# Redesigning a Minibinder Interface on an F420-Dependent Oxidoreductase

## The sequences and the site

Target, a TIGR03618 family F420-dependent PPOX class oxidoreductase from Actinomycetota (possibly one domain of the protein): MTDAEIAEFLAPPRNLQVATINRDGTPHLVTMYYAVIDDRIAFWTYRKSQKVLNLRRDPRITVLVEDGTAYGELRGVQMAGRAILSDDHEAVMDVGKRLFVRYFGDLDDAAMAGVEASGAKRVAITVEPDRVVSWDHRKLGGTY

Starting binder, an 84-residue minibinder: GVIELPQLGNDNDKGDTLTVEPLDNNKAVRATLRDAKGRVLQTVYARRYPDGSVTAEVKVDKSVDKDIVDDVIFYATLIVRKLN

In silico complex, binder last:
């Protein structure tokens, strides 16, 4: 994919696979919701989670967004790089509000109160990619 | 049908799962948080009324991290408001 095609692929809500490095060197892997902010993948997560402990020790992160089941319909974007963590309340809330609107819809007063309460327990994570690999089998016109 | 929310249930990285079951023609939901062994940690029964109000009945196992309890209540009440 081109950079523009990657941006288009990431624009709708999808599932983000997030890999971080455990203390013993084994991979930790979970599914997260994500937002796109200034062309970078961002998410928020519980401050006390294993992924946050891993990233504070070793900022290496790999993420994957993919779609499709049949070979000719497979699409994906993998990014390997470094995580930037922020405990700043405004940064955490910016990510949390974007995630809510993206996956749940209207951000009314009750929704905003819930996002505030959730954000108090969370850290914001932005992915700075060093390497990007992508594929779109729909361009192949058939099965390989 | 039952809605699985792995991105919300396992945000603590403890292998917890969150499921939401629509009830009573989408006027109510049962949200259930389970640990990695399948034991029930929290149940939230949320009901939407014609005036737009929502009530929630909550059962919590003593071992649950109190920081997580409010998240499950929030998600249950949010989902029951959005169902048609």
């Amino acid at each position: 994919m081109t950079d523009a095609e990657i941006a288009e692929f990431l624009a709708p809500p999808r599932n983000l696979q997030v890999a971080t490095i455990n203390r013993d060197g084994t991979p930790h892997l979970v599914t997260m919701y994500y937002a796109v902010i200034d062309d970078r993948i961002a998410f928020w997560t519980y401050r006390k989670s294993q992924k946050v402990l891993n990233l504070r020790r070793d900022p290496r992160i790999t993420v994957l967004v993919e779609d499709g089941t049949a070979y000719g319909e497979l699409r994906g974007v993998q990014m390997a790089g470094r995580a930037i963590l922020s405990d700043d309340h405004e940064a955490v809330m910016d990510v949390g509000k974007r995630l809510f609107v993206r996956y749940f819809g209207d951000l009314d007063d009750a929704a905003m109160a819930g996002v505030e309460a959730s954000g108090a327990k969370r850290v914001a994570i932005t992915v700075e990619p060093d390497r990007v690999v992508s594929w779109d089998h729909r361009k192949l016109g058939g099965t390989y | 049908g039952v809605i699985e929310l792995p991105q919300l249930g396992n945000d603590n990285d403890k292998g917890d799962t969150l499921t939401v079951e629509p009830l009573d023609n989408n006027k109510a939901v049962r949200a259930t948080l389970r640990d990695a062994k399948g034991r029930v940690l929290q149940t939230v029964y949320a009901r939407r009324y014609p005036d737009g109000s929502v009530t929630a009945e909550v059962k919590v196992d003593k071992s649950v991290d109190k920081d997580i309890v409010d998240d499950v209540i929030f998600y249950a009440t949010l989902i029951v408001r959005k169902l048609n």

Structures and outcomes here are a prediction model's reading of the interface; nothing was measured in a laboratory.

The modelled site on the target had three parts. Strand residues T31 and M32 lay beside loop residue Y33. Strand residues T45 and Y46 led into a polar stretch containing K48, S49, Q50 and K51. The helical surface offered F100, F104, A111 and G114, with S118, K121 and strand residue R122 nearby.

The starting binder met this site with three segments. Q7 and L8 in its helix 1 faced the target's T31, M32 and Y33. Its loop placed D11, N12 and D13 along the stretch from T45 to K51. Its helix 2 set D67 and D71 near K121, and F74 and L78 against the phenylalanines. Each mutant below was compared with the running best, the most favorable design found up to that point.

## The binder loop at position 11

The first mutant carried the substitution D11→Y. In the starting design, D11 formed salt bridges with the target's K51 and R122. Its side chain also hydrogen-bonded to T45 and to the backbone of Y46, while its own backbone bonded to T45 and K51. The substitution was strongly disfavored by the calculation, and the starting design remained the running best. The model gave no dependable placement for Y11. A likely reason is that tyrosine has no negative charge to offer K51 and R122.

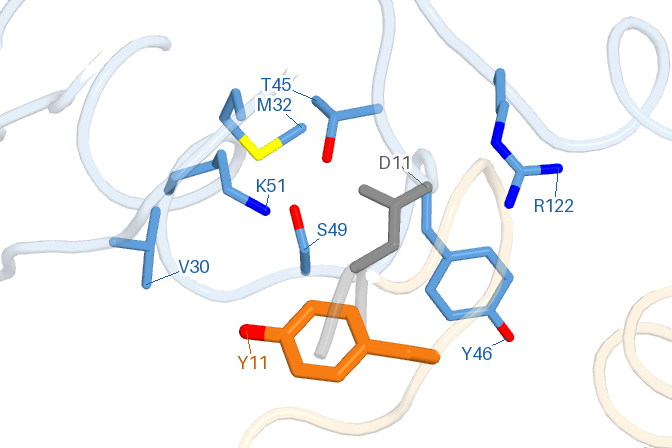
D11→Y, laid onto the earlier design's pose, with the old side chain in gray, the new one in orange and target residues including T45, Y46, K51 and R122 in blue. The close-ups each come from a single predicted structure, whose polar contacts are dashed; a bond that most other predictions lack is treated as absent in the text.

The next mutant tested D11→S at the same position, replacing the same set of contacts with a small, neutral side chain. Predicted affinity decreased, and the starting design was kept. S11 made only slight contact with the target's T45, Y46, S49, K51 and R122. Serine is polar but uncharged, so the loss of both salt bridges probably mattered.

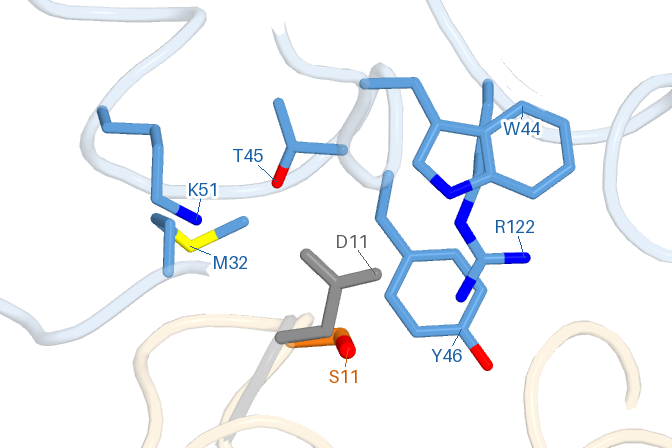
D11→S, shown with target residues T45, Y46, K51 and R122.

## Helix 1 at position 7

Attention moved to helix 1 with Q7→F. Q7 hydrogen-bonded to the target's N15 and packed against T31, M32 and Y33. Predicted binding was reduced, so the starting design stayed in place. F7 kept only the Y33 contact. Elsewhere, the binder's N10 gained contacts with V30 and T31, but L8 lost its packing on Y33 and D11 its salt bridge with K51. The bulky ring may have fitted this patch poorly.

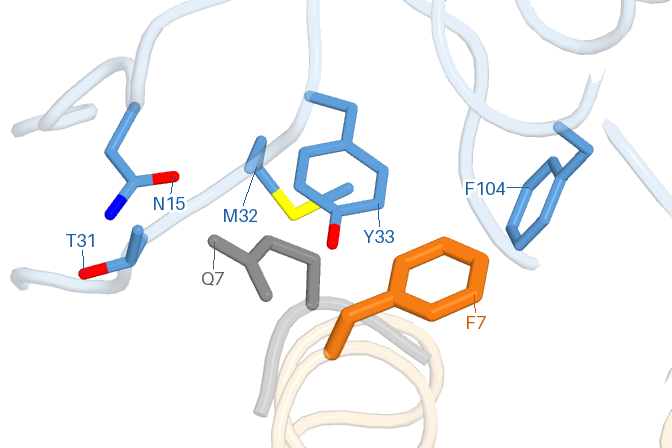
Q7→F, shown with target residues N15, T31, M32 and Y33.

Another mutant at this position carried Q7→I, again replacing the side chain that touched N15, T31, M32 and Y33. This substitution was predicted to boost binding, and it was carried forward as the new running best. I7 gave up the hydrogen bond to N15 but still packed on T31, M32 and Y33. The inference is that a mid-sized apolar side chain suited this patch better than a polar amide.

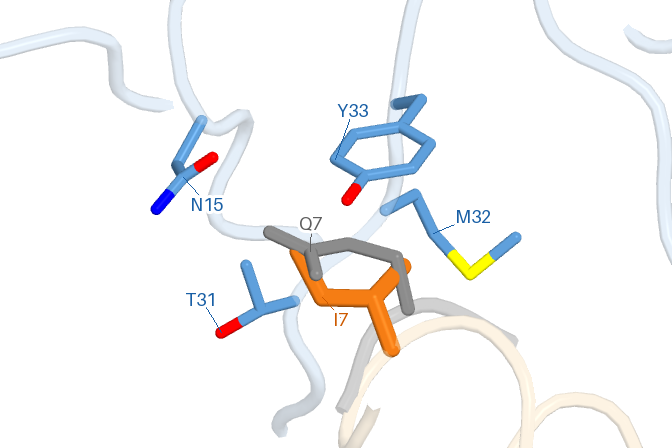
Q7→I, shown with target residues N15, T31, M32 and Y33.

## The loop at positions 11 and 13

D11→S was then repeated in the background containing I7. D11 still made its salt bridges with K51 and R122 and its hydrogen bonds around T45 and Y46. The modelled interaction became much weaker, and the I7 design was retained. This time S11 had no placement that could be trusted. As before, the missing negative charge is a plausible cause, now with a larger predicted penalty.

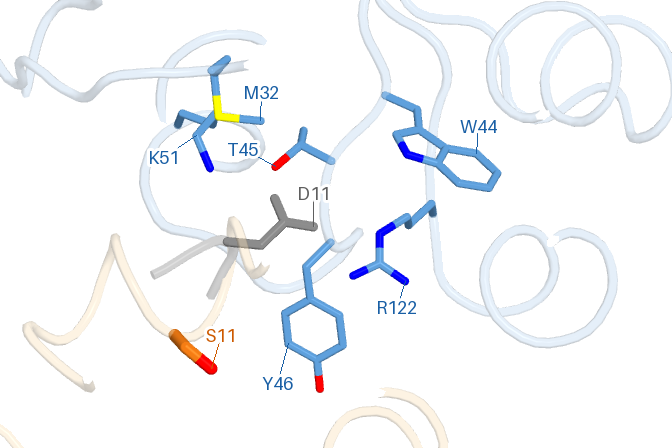
D11→S in the I7 background, laid onto the earlier design's pose, with target residues T45, Y46, K51 and R122.

Two positions along, the substitution was D13→V. D13 packed on the target's H28, S49 and Q50, its side chain hydrogen-bonded to the backbone of Q50 and K51, and it formed a salt bridge with K51. Predicted affinity decreased sharply, leaving the running best unchanged. The model could not place V13 reliably. Valine's side chain can supply neither the charge nor the hydrogen bonds that D13 had provided.

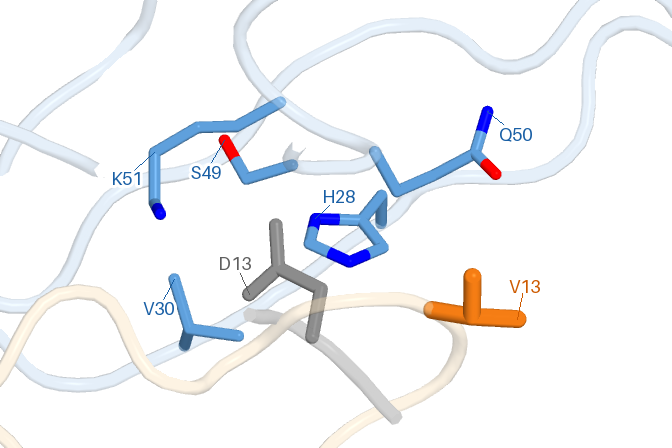
D13→V, shown with target residues H28, S49, Q50 and K51.

## Helix 2 at position 74

In helix 2, F74→Q replaced a phenylalanine that packed on the target's F100, A111 and G114. It was predicted to diminish binding greatly, and F74 was kept. Q74 packed on G114 and hydrogen-bonded to that residue's backbone and to S118, but contact with F100 and A111 disappeared. Farther away, N10 and D11 gained contacts, while I7 lost T31 and L8 lost Y33 and F104. A polar side chain was probably a poor replacement for an aromatic one on this largely apolar surface.

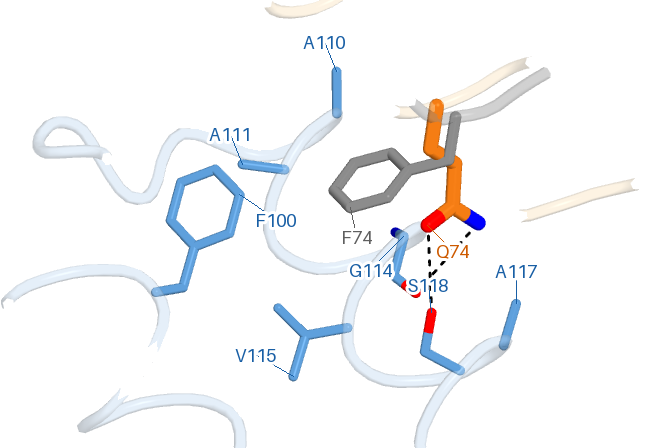
F74→Q, shown with target residues F100, A111, G114 and S118.

## Position 11 with an aromatic ring

The loop was revisited with D11→F, which removed the same acidic side chain from beside T45, Y46, K51 and R122. The calculation disfavored it by a wide margin, and D11 stayed. F11 had no clear position in the model. Like tyrosine, phenylalanine lacks the charge that could pair with the target's K51 and R122.

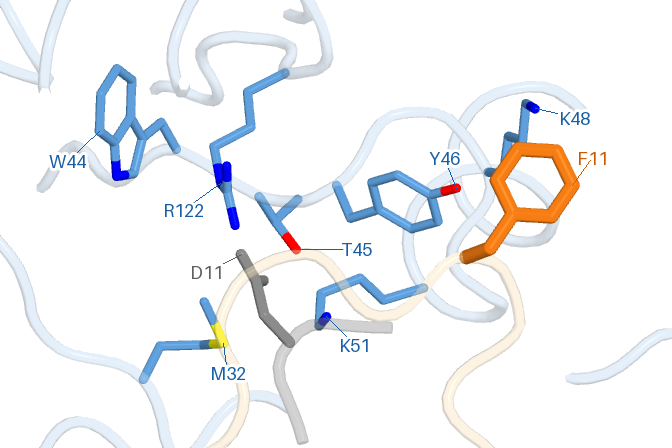
D11→F, laid onto the earlier design's pose, with target residues T45, Y46, K51 and R122.

## Helix 2 at position 71 and the loop at position 14

The substitution D71→I came next. D71 hydrogen-bonded to the target's S118 and formed salt bridges with K121 and R122. Predicted binding was much reduced, and D71 was retained. No reliable contacts could be assigned to I71. An apolar side chain cannot replace those salt bridges, which probably explains at least part of the loss.

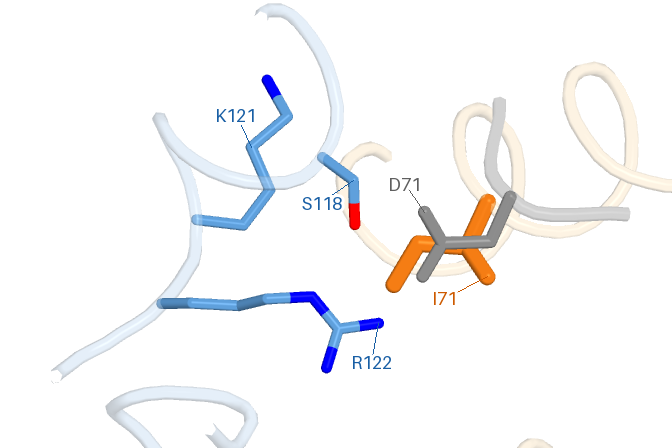
D71→I, shown with target residues S118, K121 and R122.

The mutant K14→Y altered a loop residue that had no steady contact with the target. Even so, the modelled interaction grew far weaker, and K14 was kept. Y14 was not placed with confidence either, so the contacts do not explain this result.

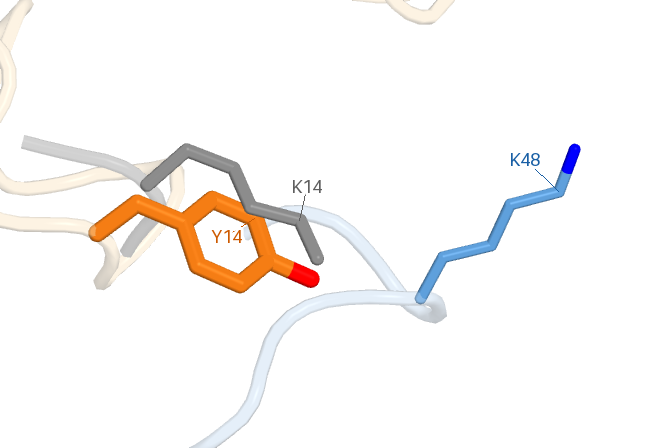
K14→Y, shown with target residue K48.

## Position 74 with a positive charge

Back in helix 2, F74→R again replaced the ring that packed on F100, A111 and G114. The substitution was predicted to cause a large drop in affinity, and the running best held. R74 packed on A117 instead and lay close to the target's K121. D11 gained packing on Y46, while D71 lost its hydrogen bond to S118. Two positive charges near each other, together with the lost aromatic packing, offer a reasonable explanation.

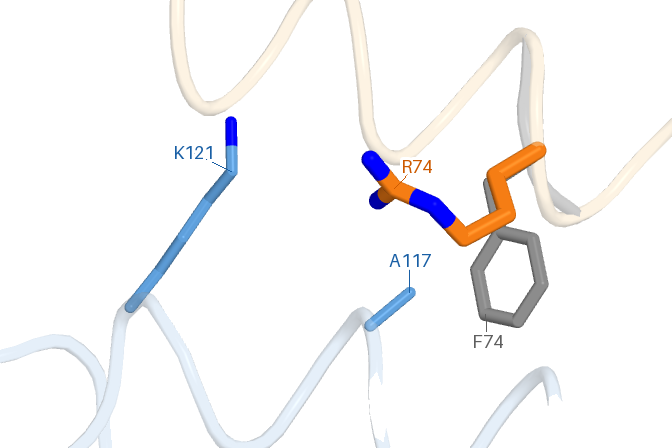
F74→R, with the old binder laid onto the new pose and target residues A117 and K121 drawn.

## The loop at positions 12 and 11

N12→T changed a loop residue that packed on the target's Y46. Predicted affinity fell a long way, so N12 remained. T12 made only weak contact with Y46, S49 and Q50. N10 gained contacts with V30, T31 and K51, but L8 lost Y33 and F104, and D11 lost its salt bridge with K51. The smaller side chain may simply have covered Y46 less well.

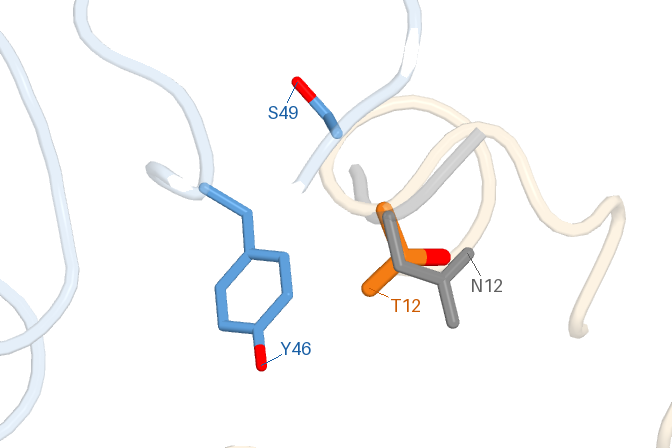
N12→T, shown with target residues Y46 and S49.

The mutant D11→N kept nearly the same size and shape as the aspartate that contacted T45, Y46, K51 and R122, but removed its charge. Binding was predicted to be far weaker, and D11 stayed. N11 had no trustworthy placement. Because asparagine is so similar in size, this result points to charge as the likely requirement.

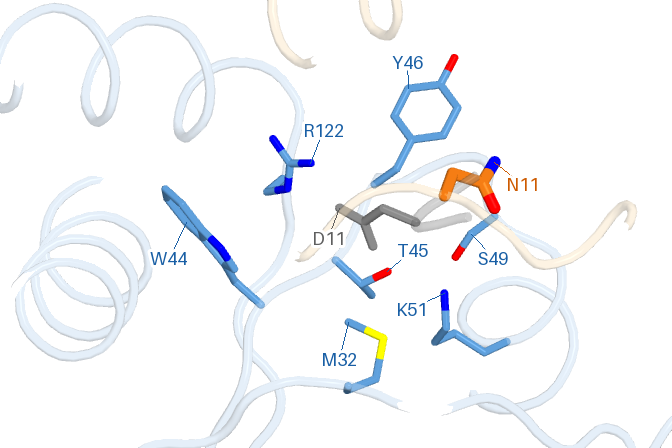
D11→N, shown with target residues T45, Y46, K51 and R122.

D11→E kept the negative charge and lengthened the side chain in the same setting. Predicted affinity increased, and E11 joined I7 in the new running best. E11 packed on the target's M32, T45 and Y46, hydrogen-bonded to T45 and kept the salt bridge with R122. The salt bridge with K51 was gone, though the backbone hydrogen bond to K51 remained. Nearby, D71 gained a hydrogen bond to Y46 as D65 lost one. The extra length probably allowed broader packing without giving up the charge.

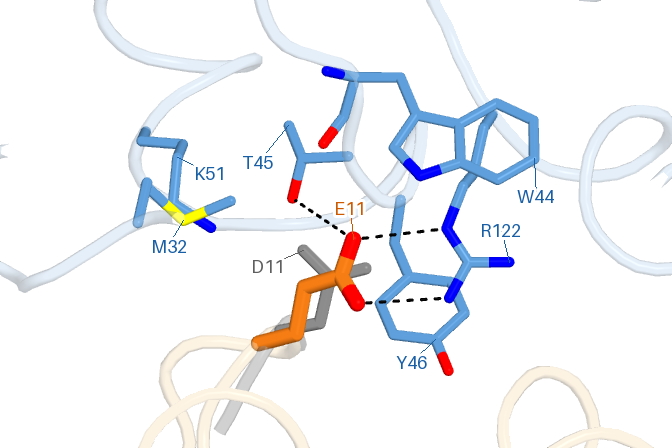
D11→E, shown with target residues M32, T45, Y46, K51 and R122.

## Position 7 in the new background

I7→F tested the larger ring where I7 packed on T31, M32 and Y33. Predicted binding was reduced by a large amount, and I7 was kept. F7 packed on N15, T31 and Y33 but lost M32. As with the earlier phenylalanine, its bulk may have been hard to accommodate.

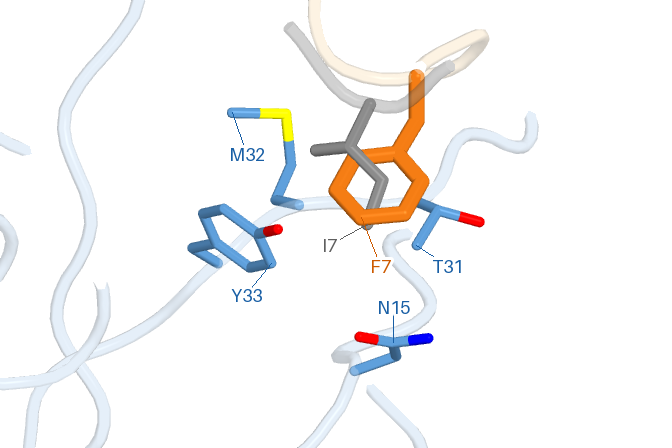
I7→F, shown with target residues N15, T31, M32 and Y33.

I7→R placed a long, charged side chain on the same patch of T31, M32 and Y33. The calculation disfavored it heavily, and the running best did not change. R7 kept all three contacts and added a hydrogen bond to N15. N10 also gained contacts, but L8 lost Y33 and F104, and E11 lost its hydrogen bond to T45. Placing a charge against a partly apolar patch may have been costly.

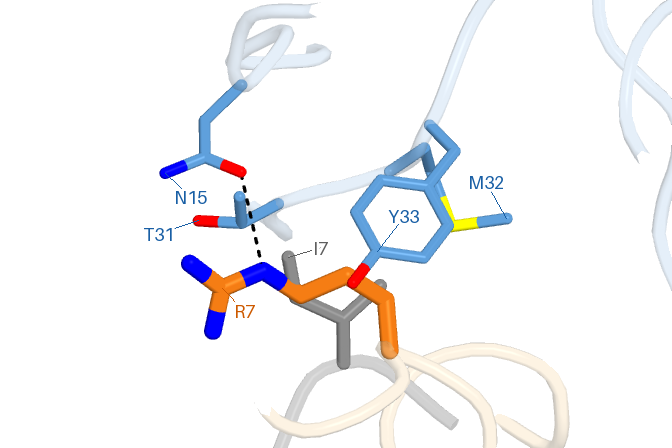
I7→R, shown with target residues N15, T31, M32 and Y33.

## Position 12 in the new background

N12→E gave an acidic side chain to the residue that packed on Y46. It was predicted to diminish binding severely, and N12 was retained. E12 could not be placed reliably. It would stand between E11 and D13, so repulsion among three neighboring negative charges is one possible cause.

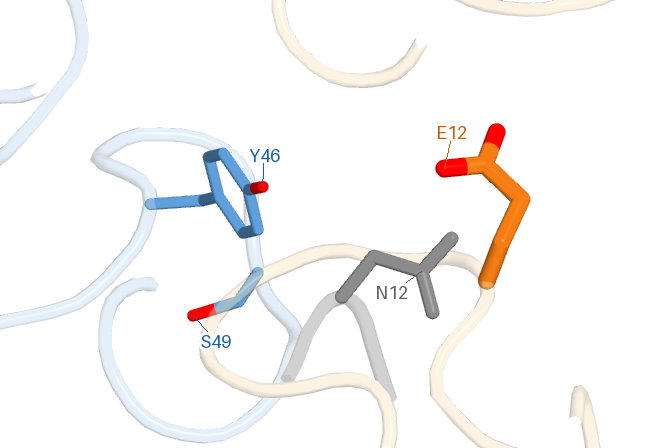
N12→E, laid onto the earlier design's pose, with target residues Y46 and S49.

N12→Y put a large aromatic side chain at the same point, opposite Y46. Predicted affinity again dropped steeply, and N12 stayed. With no dependable position for Y12, the contacts do not settle the cause, although its size may have been a problem.

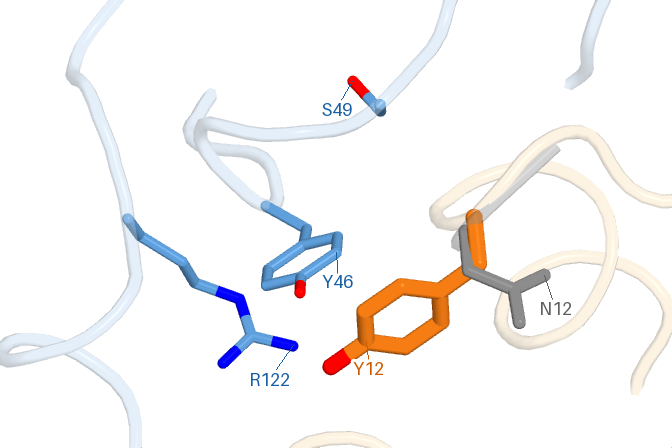
N12→Y, shown with target residues Y46, S49 and R122.

## The completed design

The overall best design was therefore the one carrying Q7→I and D11→E, and it was predicted to bind far better than the starting binder.

Final binder: GVIELPILGNENDKGDTLTVEPLDNNKAVRATLRDAKGRVLQTVYARRYPDGSVTAEVKVDKSVDKDIVDDVIFYATLIVRKLN

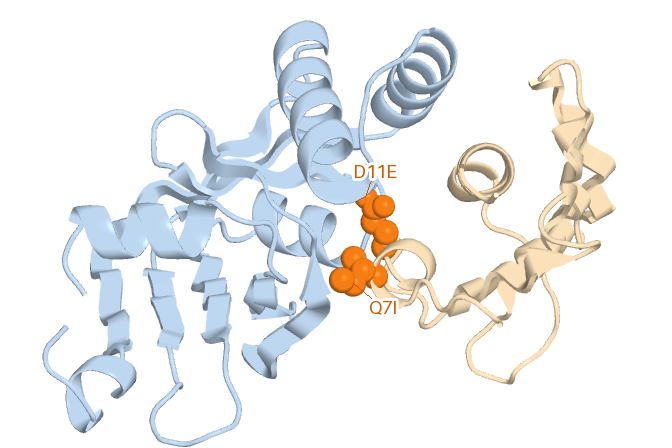
The whole final complex, with the target in pale blue, the binder in pale orange and the side chains that differ from the start as orange spheres.

## What this target wants from a binder

The predictions favor a mid-sized apolar side chain at binder position 7, against the target's T31, M32 and Y33. Isoleucine did better there than glutamine, phenylalanine or arginine, so contact alone was not enough.

Position 11 calls for a negative charge near R122, and glutamate was preferred to aspartate. Every neutral replacement fared worse. Acidic residues are also favored at position 13, near K51, and at position 71, near K121 and R122, though only one replacement was tried at each.

Position 74 favors an aromatic side chain against F100, A111 and G114; the polar glutamine and charged arginine both did poorly. Position 12 favors asparagine beside Y46 over a smaller, acidic or bulky aromatic residue, for reasons that remain uncertain. K14 is best left alone, even though its role is unexplained.

L8 and L78 also packed on the target's aromatic residues in the final model, but neither was varied, so their importance is untested. The general advice is to match acidic side chains to the target's basic residues, keep apolar ones on its apolar patches, and avoid neutralizing the loop's acids or adding bulk at positions 7 and 12.